The site on this exonuclease posed a mixed chemical problem: acidic side chains, which are costly to bury without polar partners, lay beside a hydrophobic patch of leucine and phenylalanine. A nanobody had to accommodate both.

Target sequence: MSIHALPLSDAVILDTETTGLDSSARIVEISLIDAESGLTLYSGLVNPMIQIPAEATAIHGITNEDVADKPTFDVVWNEIKDFLFEQHVIVYNFDYDYRLIKQSLSDFDYPLANLIHFFGGGLCAMAWYAEFYGDWNDYHECYKWQRLTAACAQQNIDVSDLTAHRALADCEMTRRLIHAVNAKIKG

Starting nanobody: EVQLQASGGGLVQPGGSLRLSCAASGITVSDFTMSWYRQAPGKQREVVATILRNGAAAYQDSVEGRFTISRDMAKNTVYLQMNSLKPEDTAVYFCNARSSRGGPQEYWGQGTQVTVSS

Co-folded model of the target and the binder:
Amino acid sequence: MSIHALPLSDAVILDTETTGLDSSARIVEISLIDAESGLTLYSGLVNPMIQIPAEATAIHGITNEDVADKPTFDVVWNEIKDFLFEQHVIVYNFDYDYRLIKQSLSDFDYPLANLIHFFGGGLCAMAWYAEFYGDWNDYHECYKWQRLTAACAQQNIDVSDLTAHRALADCEMTRRLIHAVNAKIKG
Amino acid sequence: EVQLQASGGGLVQPGGSLRLSCAASGITVSDFTMSWYRQAPGKQREVVATILRNGAAAYQDSVEGRFTISRDMAKNTVYLQMNSLKPEDTAVYFCNARSSRGGPQEYWGQGTQVTVSS
């Protein structure tokens, strides 16, 4: 067996929705679930303190009106950090969400070096699944990444009860994917 | 040997309260993620509350605001305080301990029956 199951104990699945993809982007939604049980640890909207572009709203459905009265990310961080401490933090595309967390905290005199205590051992479910799926790209010398919805379809995972591109739903899709693939690795 | 002894169930009227206890031996509760699950007849077992090793707690939506999970380190015991009980809370309640340290570890207690009936 060349690939190992992802941990489900002491593990949290995290996902975000954002204003965009570049260095000016900010988080507008964040959700955390327990990887084993699926219990919601936190789910909420975030006031990004900038306008949400229409193209971002077209993807996740979150508007400026939805976030206007919501807490800023420094407040949200103080509510969620204890759920991340000493946990395996699993993200579908870890580097992206980690970068967005850093960007969103950069507006507040938060010591970003401290984030290593929460994310230093983080796990990327997208990279893990790409290796499991095994679609090698000779040109880039890596396994081809699979979008979350494609990965779920490839593993025959029913997600018809979930709305893609919302943080809580995407967390649960990631959880179902991990459980399904772990079961195949073990047996 | 690890044992999780759940107790404190019973028959209560709607709106009543119960406190469930999960006394642990063979483990220290603060080294584990501790959870309460419940299973109603004909239904799948579901998580109702979890307390992490650092004390952070979370709840299923249907019980948030009514149930409280807590620990007593001196007694090595986890509690579930259940207030404002409803007939839909009727189930067998199970204590669960999980850890990834030294490889995956999971332990289940025996269930304790909670019945909410007028």
């Amino acid at each position: 067996m060349s690939i190992h199951a992802l941990p489900l104990s002491d593990a949290v699945i995290l996902d975000t929705e954002t204003t965009g993809l570049d260095s000016s982007a900010r988080i507008v939604e964040i959700s955390l679930i327990d990887a084993e049980s699926g219990l919601t640890l936190y789910s909420g909207l975030v006031n990004p303190m900038i306008q949400i572009p229409a193209e971002a709203t077209a993807i996740h459905g979150i508007t400026n009106e939805d976030v206007a009265d919501k807490p800023t990310f420094d407040v949200v961080w103080n509510e969620i950090k204890d759920f991340l401490f000493e946990q395996h933090v699993i993200v579908y595309n870890f580097d992206y969400d980690y970068r967005l967390i850093k960007q969103s905290l950069s507006d507040f005199d938060y010591p970003l070096a401290n984030l290593i205590h929460f994310f230093g051992g983080g796990l990327c479910a997208m990279a893990w699944y790409a290796e499991f799926y095994g679609d090698w790209n000779d040109y880039h010398e890596c396994y081809k990444w699979q979008r979350l919805t494609a990965a779920c379809a490839q593993q025959n995972i029913d997600v018809s009860d979930l709305t893609a591109h919302r943080a809580l739903a995407d967390c649960e899709m990631t959880r179902r994917l991990i459980h399904a693939v772990n079961a195949k690795i073990k047996g | 040997e690890v044992q999780l002894q759940a107790s404190g169930g019973g028959l209560v009227q709607p709106g009543g309260s119960l406190r469930l206890s999960c006394a642990a031996s063979g483990i220290t509760v603060s080294d584990f993620t501790m959870s309460w699950y419940r299973q109603a007849p004909g239904k799948q077992r579901e998580v109702v509350a979890t307390i992490l090793r650092n004390g952070a707690a979370a709840y299923q939506d249907s019980v948030e605001g009514r149930f409280t999970i807590s620990r007593d380190m001196a007694k090595n015991t986890v509690y579930l305080q259940m207030n404002s009980l409803k007939p839909e809370d009727t189930a067998v309640y199970f204590c669960n301990a999980r850890s990834s340290r030294g490889g995956p570890q999971e332990y289940w207690g025996q269930g304790t029956q909670v019945t909410v009936s007028s």

All structures and outcomes described here were computed, and none was measured. Numbering runs sequentially along each chain, not by an antibody scheme.

Initially, binder T33 (CDR1), R53 (CDR2) and S100 (CDR3) made polar contacts with target D10, while R98 (CDR3) lay against target E36. Framework V47 and CDR2 residues L52, A56 and A58 covered target L39, L41 and F83. A script chose the mutations, and each design was built on and compared with the incumbent, the best design so far.

## Design 1

R53K+N54F+R98K was predicted to weaken binding greatly. Binder R53 had formed a salt bridge with target D10, N54 had hydrogen-bonded to the target D82 backbone, and R98 had contacted target E36. Lysine preserves charge but not arginine's geometry, and phenylalanine lacks asparagine's amide, but no reliable complex emerged to separate these effects.

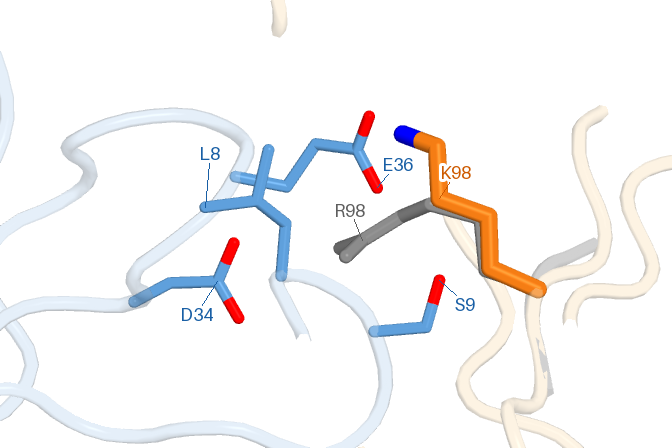
Binder R98K near target S9, D34 and E36, with the old side chain gray, the new one orange and target residues blue. Throughout, dashed lines are the polar contacts of just the one model drawn; only those that persist from model to model count as bonds in the text.

## Design 2

T28I+A56P+S100T underperformed severely in silico. Binder T28 (CDR1) had no persistent contact, whereas A56 had rested on target D82 and F83, and S100 had hydrogen-bonded to target D10. The new placement was uncertain; proline's rigidity or threonine's branching may have disturbed the loops.

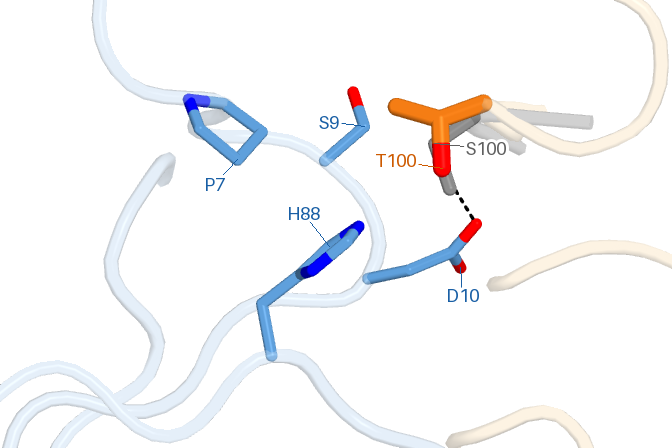
Binder S100T beside target S9, D10 and H88.

## Design 3

N54K+S99T+S100N was predicted to bind worse. Binder K54 exchanged the hydrogen bond to the target D82 backbone for packing against F85 and a salt bridge with E86. In CDR3, T99 gained a hydrogen bond to target D10, while N100 bonded to it only through its backbone. The losses apparently outweighed the gains.

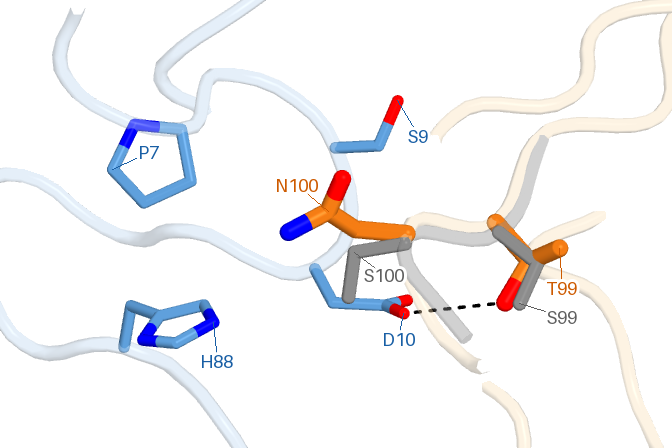
Binder S99T+S100N near target S9, D10 and H88.

## Design 4

L52K+S100R+Q105H was predicted to be strongly deleterious. Binder L52 had lain against target F83, S100 had engaged target D10, and Q105 (CDR3) had grazed target S9. Placing a charge against the aromatic ring may have been costly, although the variant could not be positioned reliably.

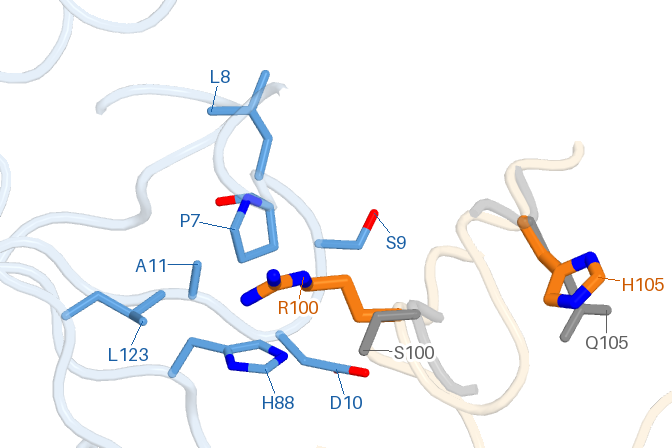
Binder S100R+Q105H, overlaid on the incumbent's pose, near target S9, D10 and H88.

## Design 5

A57M+S100D was predicted to strengthen binding and became the incumbent. Binder D100 kept the backbone hydrogen bond to target D10 while its side chain bonded to H88 instead, a plausible partner for a carboxylate. M57 (CDR2) only brushed target L41. Nearby, binder L52 shifted from target F83 to L41, T50 met target L39, and N54 bonded to the target F83 backbone. Neither mutation could be credited alone.

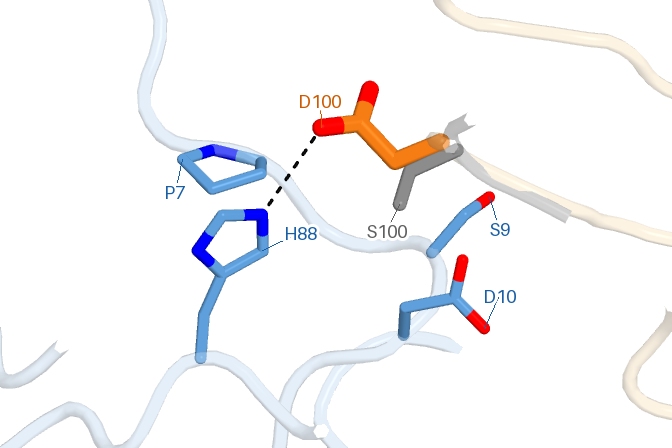
Binder S100D with target S9, D10 and H88.

## Design 6

A58G+Y59M+S99T outperformed the incumbent in silico and replaced it. Binder G58 gave up close packing against target L39 and L41, neighbouring M59 stayed peripheral, and T99 preserved serine's hydrogen bond to target D10. Binder L52 gained contact with target Q87, but the contacts did not clearly explain the improvement.

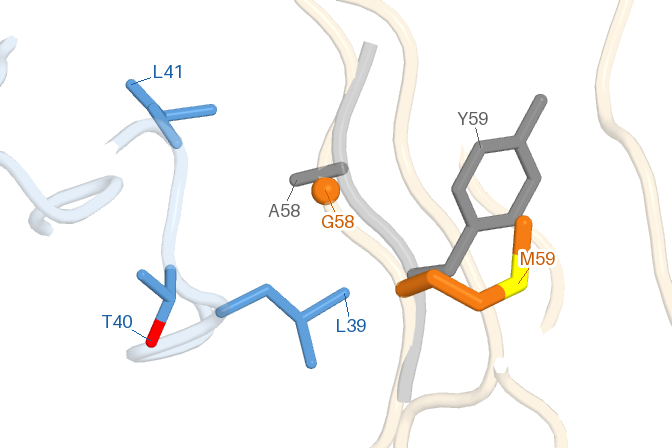
Binder A58G+Y59M beside target L39, T40 and L41.

## Design 7

T28L+N54S+G58A was predicted to diminish binding sharply. Binder N54 had bonded to the target backbone at D82, F83 and F85; the shorter serine reached only D82. L28 remained off the interface. A58 regained target L39 and L41, while binder T50 lost target L39 and L52 moved from target L41 and Q87 to F83. This rearrangement left the responsible mutation unclear.

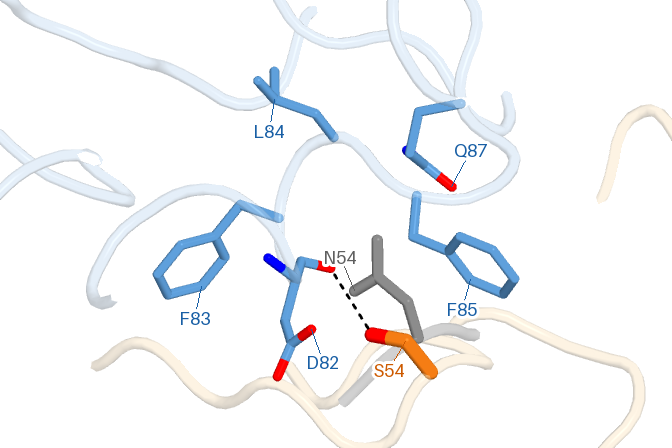
Binder N54S near target D82, F83 and F85.

## Design 8

M57A+G58A+G102Y was predicted to boost binding and was carried forward. Binder A58 filled space against target L41 and F83, A57 was marginal, and Y102 (CDR3) made no lasting contact. Binder T33 bonded to target D10, A56 met target D82, and L52 returned to target F83 as T50 left target L39. Better coverage of F83 may have helped, although no mutation was isolated.

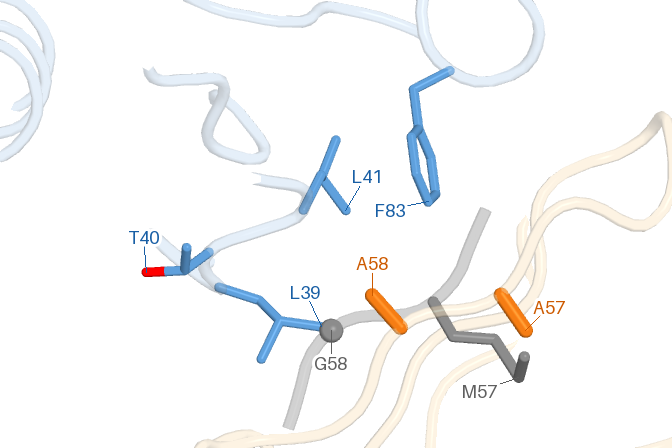
Binder M57A+G58A with target L39, L41 and F83.

## Design 9

L52V+R98M+T99V was predicted to bind far worse, and its placement was unresolved. The mutations shortened the side chain facing target F83, removed the positive charge beside target E36, and eliminated the hydroxyl bonded to target D10. Any of these could have contributed.

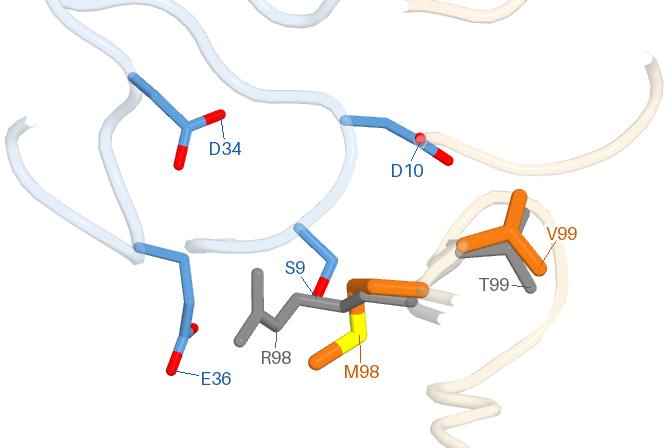
Binder R98M+T99V near target S9, D10 and E36.

## Design 10

A58L+R98N underperformed the incumbent by a wide margin in silico. No dependable complex was obtained. Leucine may have been too large where alanine had met target L41 and F83, and asparagine lacked arginine's reach and charge beside target E36.

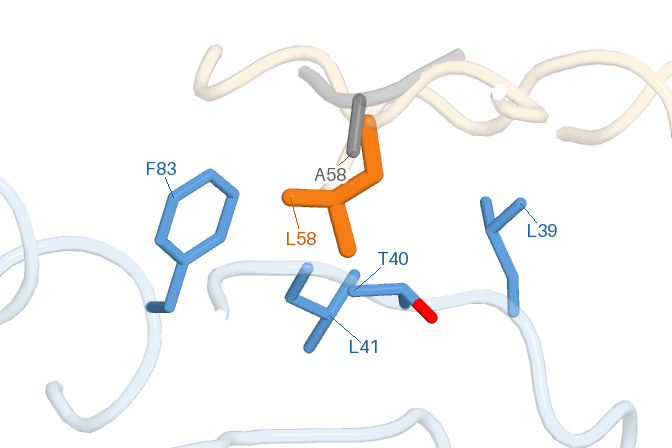
Binder A58L, overlaid on the incumbent's pose, beside target L39, L41 and F83.

## Design 11

T33V+R98S+T99I was predicted to weaken binding substantially. Aliphatic groups at binder positions 33 and 99 removed hydrogen bonds to target D10, and binder D100 lost its bonds to target D10 and H88. S98 formed new ones with target S9 and E36, but these probably could not offset depriving the D10 carboxylate of polar partners.

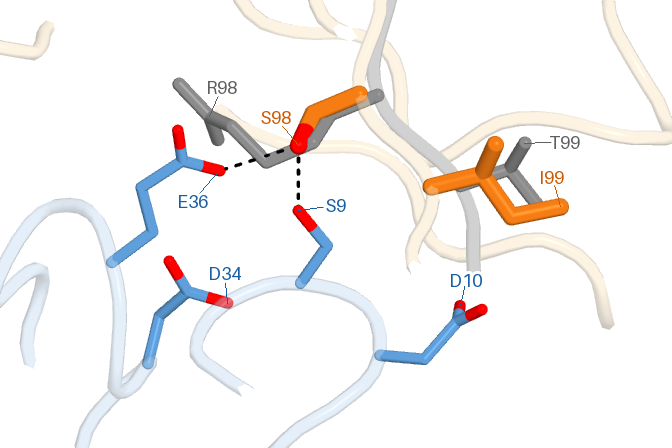
Binder R98S+T99I with target S9, D10 and E36.

## Design 12

N54S+A57T+E106H was predicted to be neutral, so the incumbent stayed. Binder S54 retained the bond to the target D82 backbone, T57 only skimmed target F83, and H106 (CDR3) reached target E36. Binder D100 traded target H88 for the S9 backbone, and A58 traded target F83 for L39. These exchanges may have balanced out.

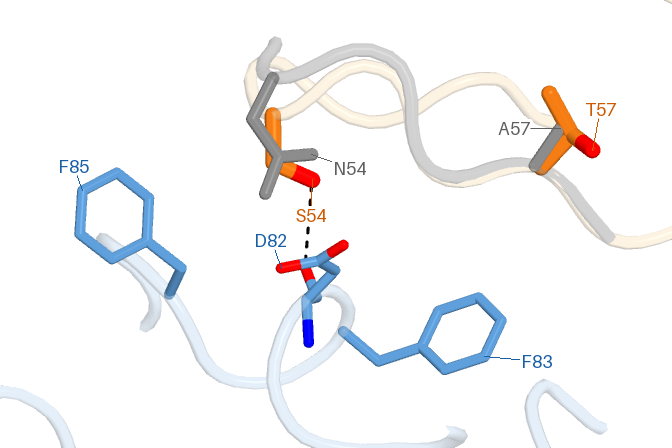
Binder N54S+A57T near target D82, F83 and F85.

## Design 13

R98Y+D100L was predicted to be highly deleterious. Binder R98 had adjoined target E36, and D100 had bonded to target D10 and H88. Bulky, uncharged replacements probably suited this polar region poorly, though their contacts could not be established.

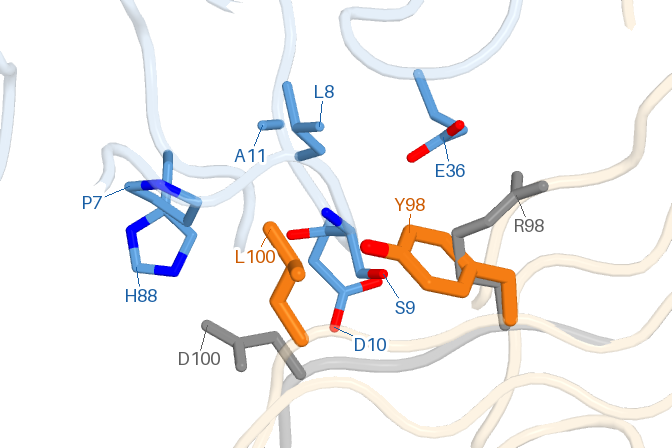
Binder R98Y+D100L, overlaid on the incumbent's pose, near target D10, E36 and H88.

## Design 14

R53E+N54T was predicted to diminish binding greatly. Binder R53 had formed salt bridges with target D10 and E86, whereas E53 put a negative charge near both. T54 kept the bond to the target D82 backbone, making repulsion the likelier cause. Binder R101 also lost its backbone bond to target D10.

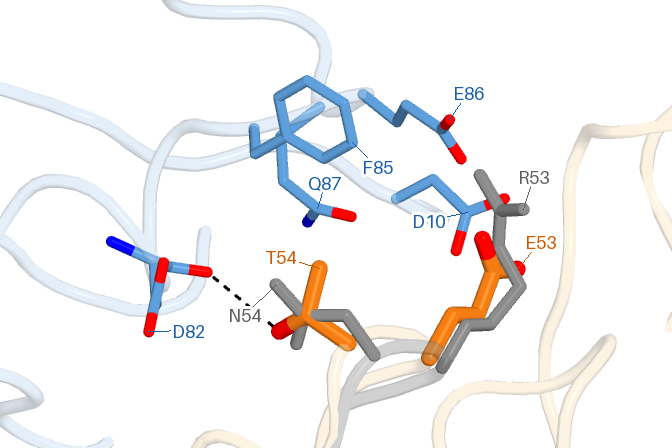
Binder R53E+N54T with target D10, D82 and E86.

## Design 15

L52G+N54E+T99D was predicted to bind much worse, with no trustworthy binding geometry. Glycine removed the side chain that had covered target F83. The new carboxylates replaced neutral hydrogen-bonding partners of target D82 and D10, and may have been repelled by those acids.

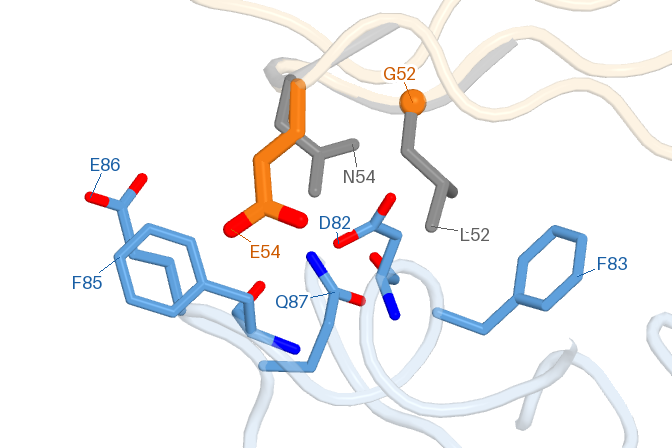
Binder L52G+N54E, overlaid on the incumbent's pose, near target D82, F83 and E86.

## Design 16

N54P+A58V underperformed heavily in silico. Binder P54 contacted target F85 but could not donate a hydrogen bond to the D82 backbone, and binder R101 lost its bond to target D10. V58 still nestled against target L41 and F83 and added L39, suggesting that lost bonds or loop strain outweighed the extra packing.

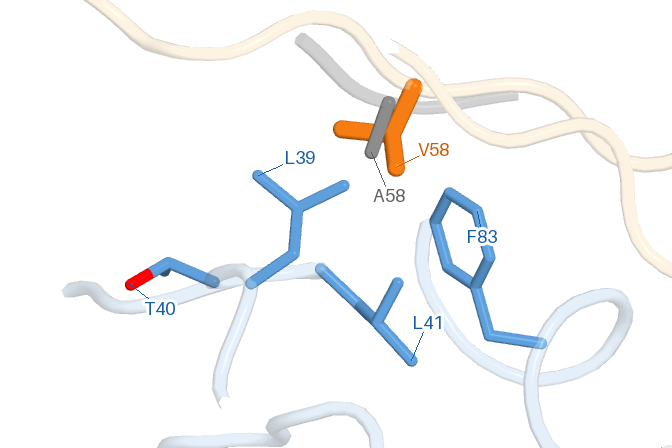
Binder A58V beside target L39, L41 and F83.

## Design 17

R53K+T99H+D100I was predicted to weaken binding drastically. Each replaced residue had engaged target D10, with R53 also pairing with target E86 and D100 with target H88. Disruption of this network was a plausible cause, although the modelled complex was too uncertain to show it.

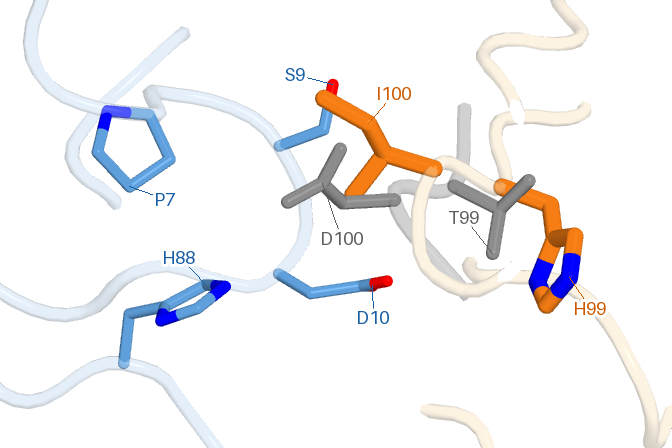
Binder T99H+D100I near target S9, D10 and H88.

## Final design and target preferences

Design 8 was the best overall and was predicted to bind far better than the starting nanobody. It carried Y59M+S99T+S100D+G102Y, positions 57 and 58 having reverted to alanine.

Final sequence: EVQLQASGGGLVQPGGSLRLSCAASGITVSDFTMSWYRQAPGKQREVVATILRNGAAAMQDSVEGRFTISRDMAKNTVYLQMNSLKPEDTAVYFCNARTDRYGPQEYWGQGTQVTVSS

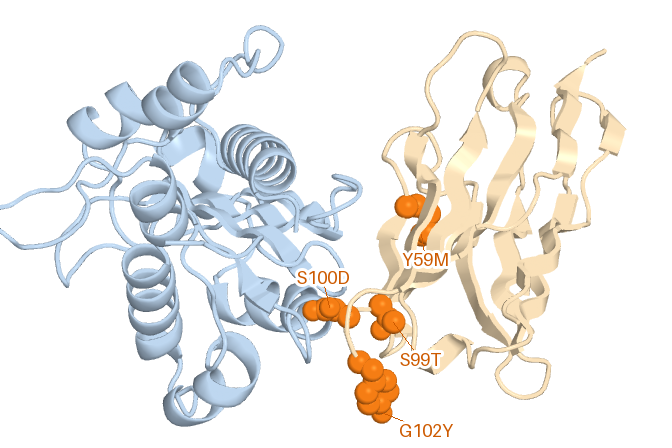
The final complex, with the target pale blue, the binder pale orange and side chains differing from the start as orange spheres.

The predictions favored surrounding target D10 with hydrogen-bond donors: hydroxyls at binder positions 33 and 99, the backbone at 100 and 101, and arginine at 53, which also paired with target E86. Aspartate at binder 100 suited target H88 despite the acidic surroundings. Arginine was retained at 98, beside target E36; every design replacing it fared much worse, though always with other mutations present.

At the hydrophobic patch of target L39, L41 and F83, the predictions favored binder V47, leucine at 52 and small residues at 56 and 58. Position 54 suited a small neutral donor to the target D82 backbone, preferably asparagine, with serine tolerated in one combination. Binder M59 and Y102 had no clear interface role.

Although mutations were tested only in combination, the predictions argued against acids at binder 53 or 54, aliphatic replacements around target D10, proline at 54 or 56, shortening or charging L52, and added bulk at 58.